# Minibinder variants against a Bacteroidota HxlR family regulator

The target is an HxlR family transcriptional regulator from Bacteroidota.

Target sequence: MIRKEIKKDFDMAECSVRNILDRFGDKWSLMVIDLLREGKLRYSELDNKIESISQKMLTVTLKSLETDGLISRKVYPQIPPRVEYTLTELGQTLLPAIDMLKKWAADSMPAILAARSKMATPSAP

Starting binder sequence: GPEEREALLEHLRSYLALFEERVDNGVRFSDDAVWDLIGYMIFEAPESEEIMRLLRRAVRKWRRAKAAR

This is the structural model for those sequences.
């Protein structure tokens, strides 16, 4: 009985982590959240700030983030419509995790690049 | 539902018609405003071939008006 309850709780925690990782498996979701940290942005501003994103991918990313309750979408009915995006309270709670990842990346990138250079140079027999 | 979907599509058609009318009447829209229009239409009805066709027509009209100046 206790073993089954412990295993069940462990499995539930692992499922939650996998669910989150599946949501952020693309490179755009965390970038959008990070860009919204300073306040609301329009669709055009997000598109301009993420130079390589297609409009289709930006829209899919924004829909996914809104569905998860991480961002909020506000439409002002004018011609053409003005659409603004903001982080929700839940979305803001993700910023410390993004900051930790950014710090790790900045600290680790020199070592990663050095390792890449070794793999790109064939070993002499 | 189906009724809400059709009401949405009619609303989007009306937006695009009004946008085109204003372009025809000489209203100048910024690039950012037109990108917002594109993003809005893709978000609301990405799988509607009709809306995407109307959007492309509206953007083409705006580009022609911009180039003529």
């Amino acid at each position: 009985m206790i073993r089954k309850e412990i295993k069940k709780d462990f499995d539930m925690a692992e499922c939650s982590v996998r669910n989150i990782l599946d949501r952020f498996g693309d490179k755009w979701s965390l970038m959008v959240i990070d860009l919204l940290r300073e306040g609301k942005l329009r669709y055009s501003e997000l598109d301009n700030k993420i130079e390589s994103i297609s409009q289709k991918m930006l829209t899919v990313t924004l829909k996914s983030l809104e569905t998860d309750g991480l961002i909020s979408r506000k439409v002002y009915p004018q011609i053409p419509p003005r659409v603004e995006y903001t982080l929700t309270e839940l979305g803001q709670t993700l910023l410390p995790a993004i900051d930790m990842l950014k710090k790790w990346a900045a600290d680790s990138m020199p070592a990663i690049l050095a390792a890449r250079s070794k793999m790109a140079t064939p070993s002499a027999p | 539902g189906p009724e809400e979907r059709e009401a949405l599509l009619e609303h989007l058609r009306s937006y695009l018609a009004l946008f085109e009318e204003r372009v025809d009447n000489g209203v100048r829209f910024s690039d950012d405003a037109v990108w917002d229009l594109i993003g809005y239409m893709i978000f609301e009805a990405p799988e509607s071939e009709e809306i995407m066709r109307l959007l492309r027509r509206a953007v083409r009209k705006w580009r022609r008006a911009k180039a003529a100046r």

All structures and effects of sequence changes described here are computed predictions, not measurements.

## 1. E44Q

The starting binder is the first reference for comparison. Its E44, in helix 2, forms a salt bridge with target R73. With glutamine here, the mutant ranks worse and cannot be placed reliably on the target. Glutamine is similar in size but neutral, so the negative charge is probably what matters.

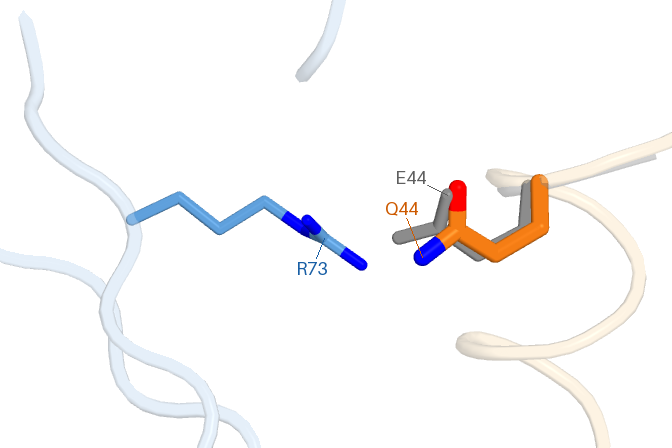
E44Q near target R73, with the old side chain in gray, the new one in orange and the target in blue. Here and below, any dashes link polar atoms that lie close in one sampled model; the discussion ignores those that don't recur across predictions.

## 2. D36L

Binder D36, also in helix 2, pairs with the charge of target R42 and hydrogen bonds to the side chain and backbone of target S44. Leucine weakens the modelled interaction and leaves the binding arrangement uncertain. The likely cause is that a hydrocarbon side chain can supply none of these polar bonds.

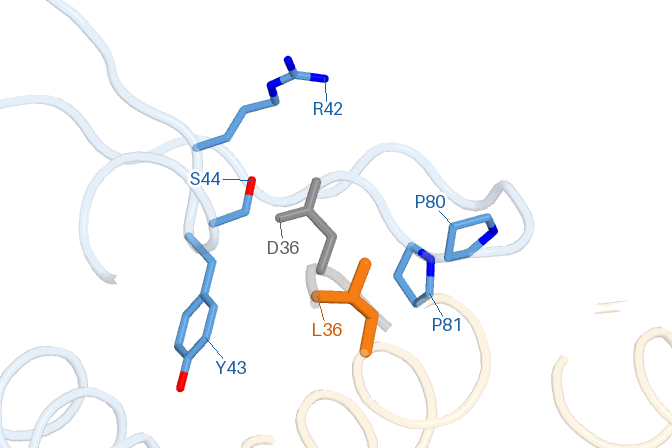
D36L beside target R42, Y43 and S44.

## 3. D36W

Tryptophan replaces the same aspartate, the partner of target R42 and S44. This mutant also ranks worse, with no dependable geometry to inspect. A large, neutral ring is presumably a poor substitute for a compact carboxylate.

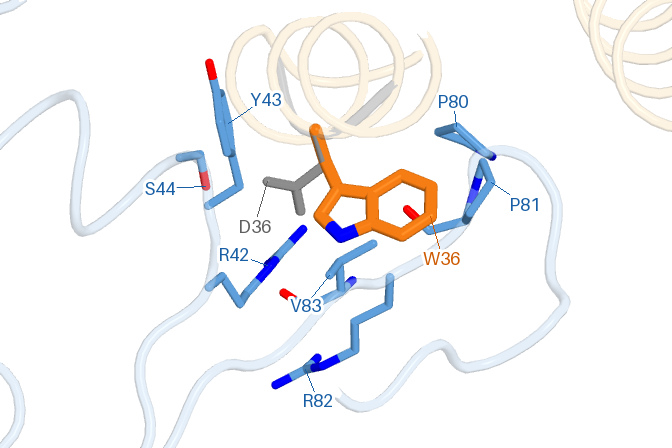
D36W overlaid on the reference pose, near target R42, S44 and P81.

## 4. W35T

Binder W35 lies against target S44 and Q55 from helix 2. Replacing it with threonine makes the modelled interaction far stronger, and this mutant becomes the reference. T35 still meets target S44, but exchanges Q55 for target Y43 and D47. A small polar side chain may let the helix settle against this patch in a way that the bulky indole prevents.

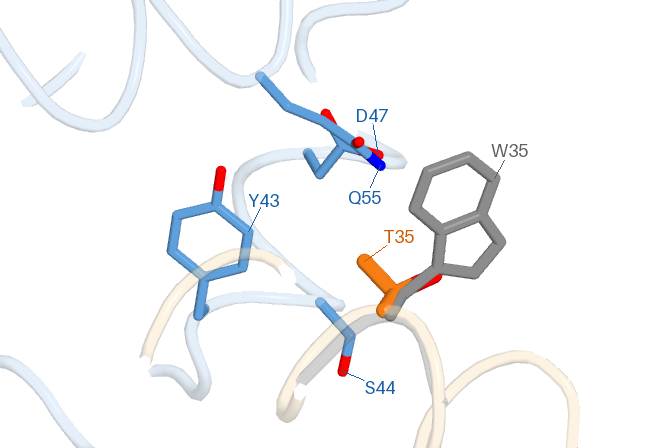
W35T among target Y43, S44, D47 and Q55.

## 5. R22K

In helix 1, binder R22 touches I79 in a target loop. Lysine leaves the ranking essentially unchanged, so the reference keeps arginine. K22 reaches the same isoleucine, suggesting that either long side chain can provide this contact.

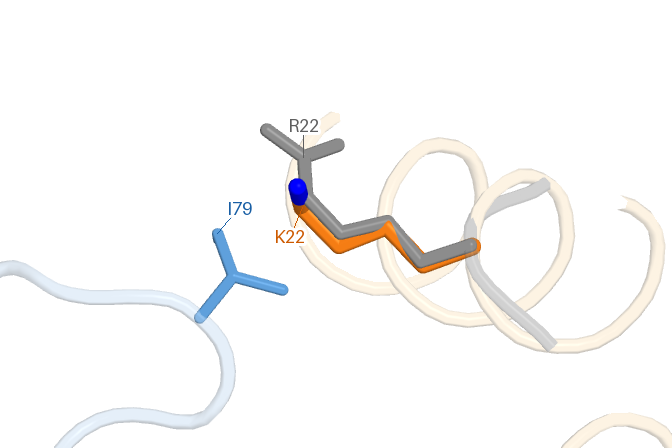
R22K next to target I79.

## 6. D36V+I42V

Valine replaces both binder D36, which bonds to target R42 and S44, and binder I42, which rests against target Q55 and T59 farther along helix 2. The mutant ranks far worse, and its position on the target is unresolved. Losing the aspartate's bonds is a plausible cause, although shortening residue 42 may contribute.

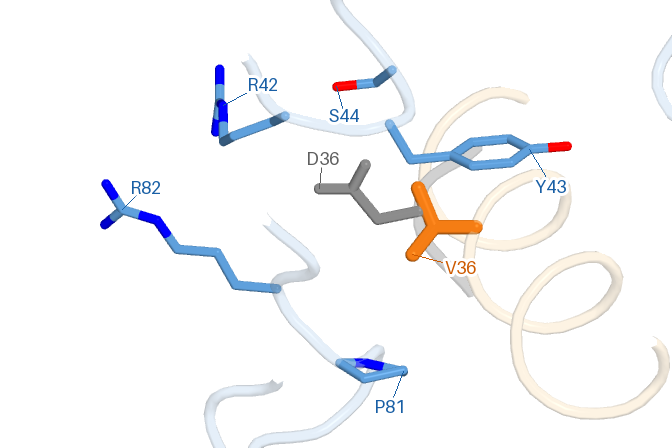
D36V with target R42, Y43 and S44.

## 7. D32L+A33I

Both replacements add hydrophobic bulk early in helix 2. In the reference, D32 touches target S44 and hydrogen bonds to target N48, while A33 meets target P80. The modelled interaction gets weaker. L32 and I33 still contact S44 and P80, and binder Y15 gains target P77, but the bond to N48 is gone. That loss or crowding at position 33 could be responsible.

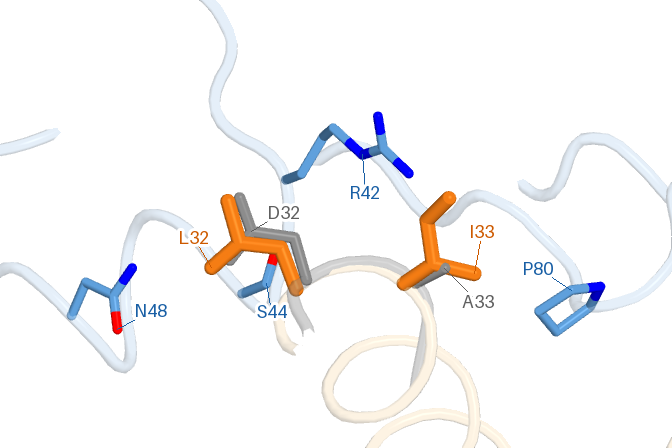
D32L+A33I near target S44, N48 and P80.

## 8. A33G+F43K

Binder A33, next to target P80, becomes glycine. Lysine replaces F43 in helix 2, which contacts target T59, K63 and R73 and makes a backbone hydrogen bond with K63. Together they rank worse.

G33 only grazes the target, while K43 loses T59 and the backbone bond and brings a positive charge close to R73. Elsewhere, binder D32 loses its bond to target N48, binder D36 gains one to the backbone of target V83, and binder L37 shifts from target P80 to P81. Charge repulsion and a helix loosened by glycine are both plausible explanations.

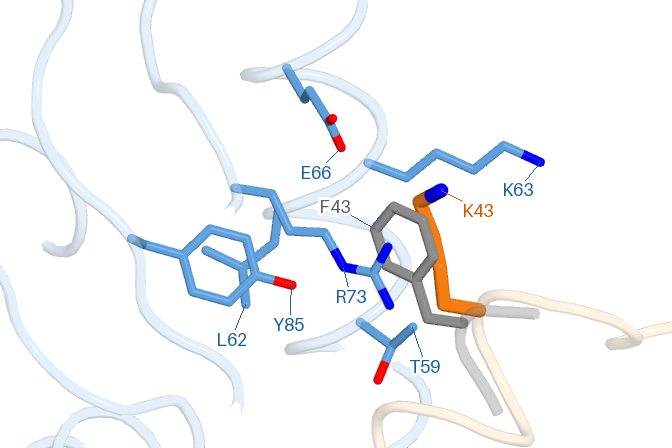
F43K among target T59, K63, E66 and R73.

## 9. L18Q+F43Y

Glutamine replaces binder L18, a helix 1 neighbour of target I79, and a hydroxyl is added to the F43 ring beside target T59, K63 and R73. The mutant ranks better, and both replacements enter the reference. Q18 still touches I79. Binder Y43 retains the phenylalanine's contacts and adds a hydrogen bond to target E66. This bond may explain the gain, though neither replacement is tested alone.

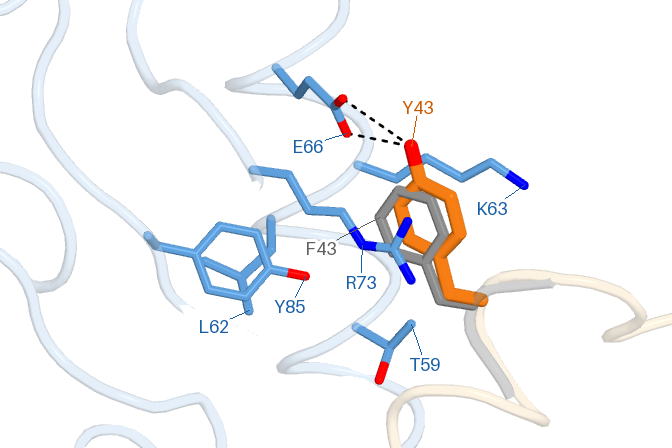
F43Y with target T59, K63, E66 and R73.

## 10. G39Q+Y43Q

Two helix 2 positions become glutamine. Binder G39 only brushes target Y43 and T59, whereas the binder's own Y43 engages target T59, K63, E66 and R73. The modelled interaction becomes much weaker.

Q39 contacts target Y43 and hydrogen bonds to target T59, and Q43 contacts target R73 and bonds to target Y85. However, the tyrosine's other contacts vanish, binder L-shaped or not, and binder I42 parts from target Q55 and T59, as does binder T35 from target D47. The new bonds apparently cannot offset removal of the ring, added bulk at position 39, or both.

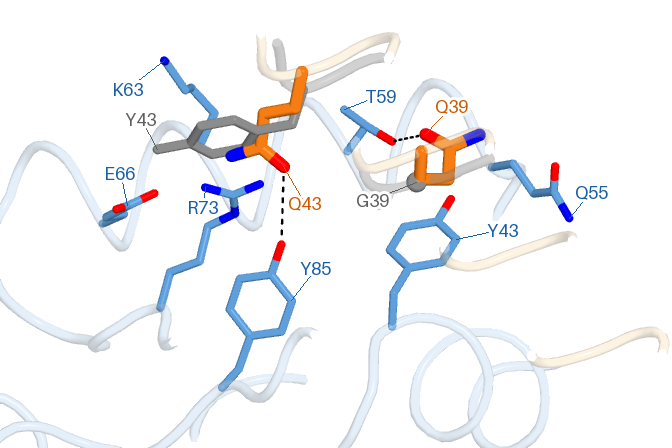
G39Q+Y43Q near target Y43, T59, R73 and Y85.

## 11. T35L

Leucine replaces binder T35, which sits against target Y43, S44 and D47. The result ranks worse than the reference. L35 touches target S44 and Q55, just as tryptophan does, supporting the idea that larger hydrophobic side chains fit this partly polar patch less well.

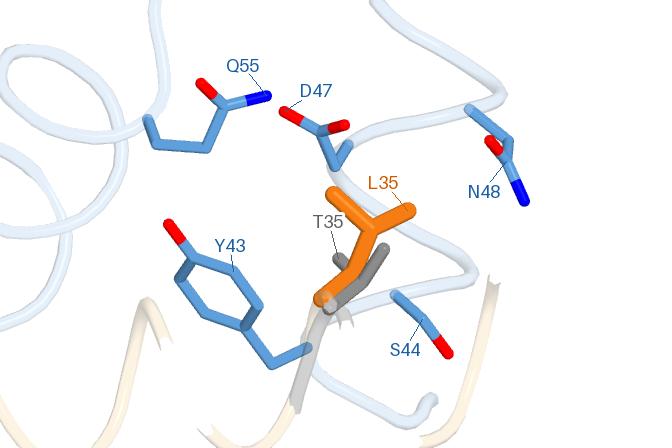
T35L beside target Y43, S44, D47 and Q55.

## 12. D36F

Phenylalanine takes the place of binder D36 opposite target R42 and S44. The modelled interaction weakens sharply, and no trustworthy placement emerges. As with leucine and tryptophan, nonpolar surface seems unable to stand in for the salt bridge and hydrogen bonds.

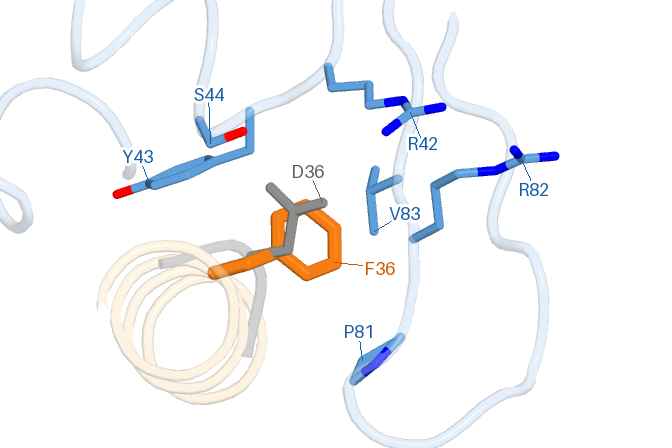
D36F near target R42, Y43 and S44.

## 13. D32Q+D36F

This mutant combines phenylalanine at binder D36, the partner of target R42 and S44, with glutamine at binder D32, which contacts target S44 and N48. It ranks far worse, and its contacts are too uncertain to describe. D36F alone has a similarly large effect, so little can be inferred about Q32 except that it offers no rescue.

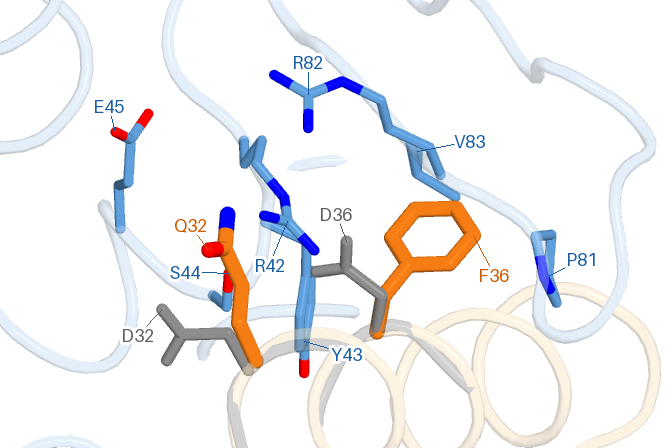
D32Q+D36F overlaid on the reference pose, with target R42, S44 and E45.

## 14. F29Y

Binder F29, in the loop between the helices, leans on target P80. Tyrosine ranks about level with it and is not carried forward. Y29 keeps the proline contact, so the ring probably does the work, with little help from the hydroxyl.

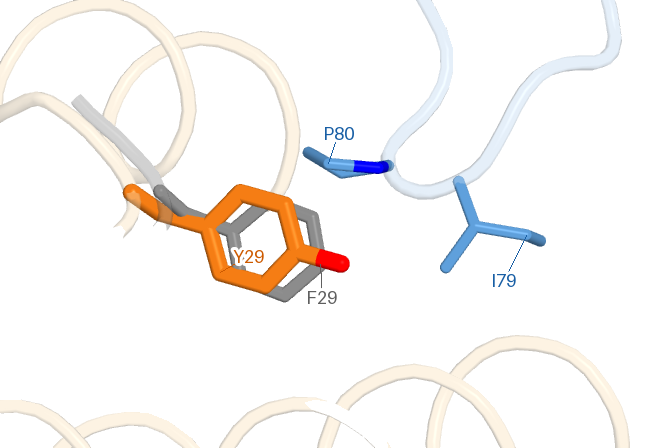
F29Y beside target I79 and P80.

## 15. Y40E

Binder Y40 in helix 2 covers target V75, P81 and V83. With glutamate here, the modelled interaction is weaker. E40 keeps P81 but leaves the valines, and it forms a salt bridge with target R73 while binder E44 loses its own. The mutant thus appears to give up hydrophobic packing merely to change the arginine's partner.

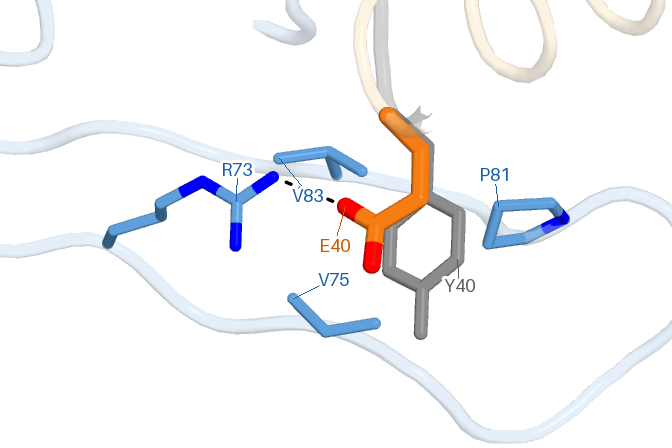
Y40E among target R73, V75, P81 and V83.

## 16. Y15I+I42L

Isoleucine replaces binder Y15, which meets target I79 and P81 from helix 1, and leucine replaces binder I42, which touches target Q55, K56 and T59 in the reference. The pair ranks better and becomes the reference. I15 keeps the same partners, while L42 retains Q55 and T59 but loses K56. These contacts do not explain the gain, and either replacement could be responsible.

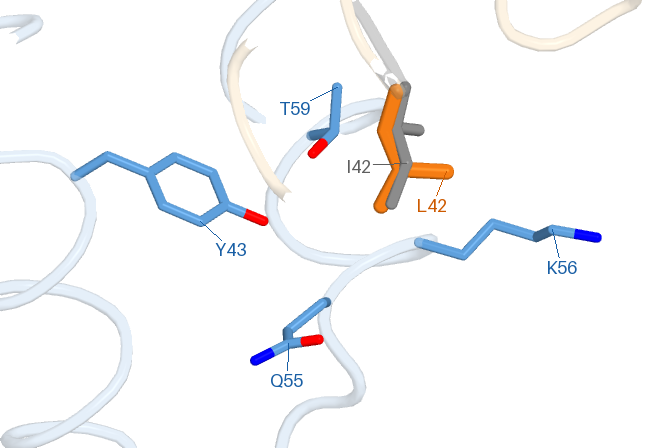
I42L near target Q55, K56 and T59.

## The final design and what the target favors

The best design overall carries Y15I+L18Q+W35T+I42L+F43Y. It ranks far better than the start, and its interface is predicted with confidence.

Final binder sequence: GPEEREALLEHLRSILAQFEERVDNGVRFSDDAVTDLIGYMLYEAPESEEIMRLLRRAVRKWRRAKAAR

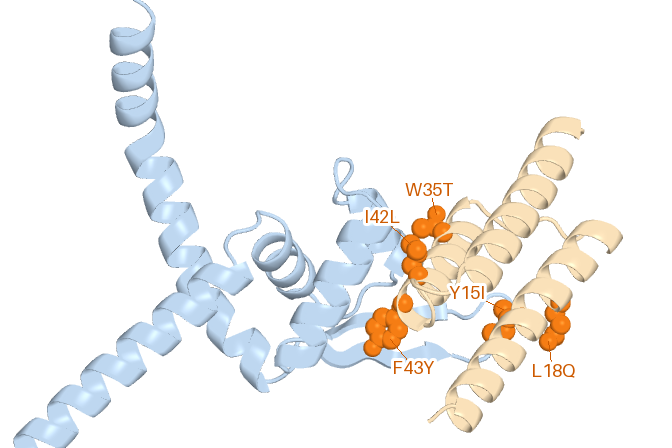
The final complex, with the target in pale blue, the binder in pale orange and side chains that differ from the start as orange spheres.

The predictions favor an interface carried by binder helix 2, with aspartate at 36 facing target R42 and S44 and glutamate at 44 facing target R73. At binder position 35, small, polar threonine is preferred beside target Y43, S44 and D47. Aromatic rings suit binder position 40, over target V75, P81 and V83, and position 43, where tyrosine can also reach target E66. Support for binder Y43, I15, Q18 and L42, and for keeping D32, A33 and G39, comes only from paired replacements.

Binder helix 1 and the connecting loop cover target I79 to P81 and appear more tolerant, accepting conservative replacements at 22 and 29. The predictions argue against hydrophobic residues at binder position 36, bulky ones at 35, neutralizing 44 or trading the ring at 40 for an acid. Flexible polar side chains at 43 are probably also best avoided, particularly a positive one close to target R73.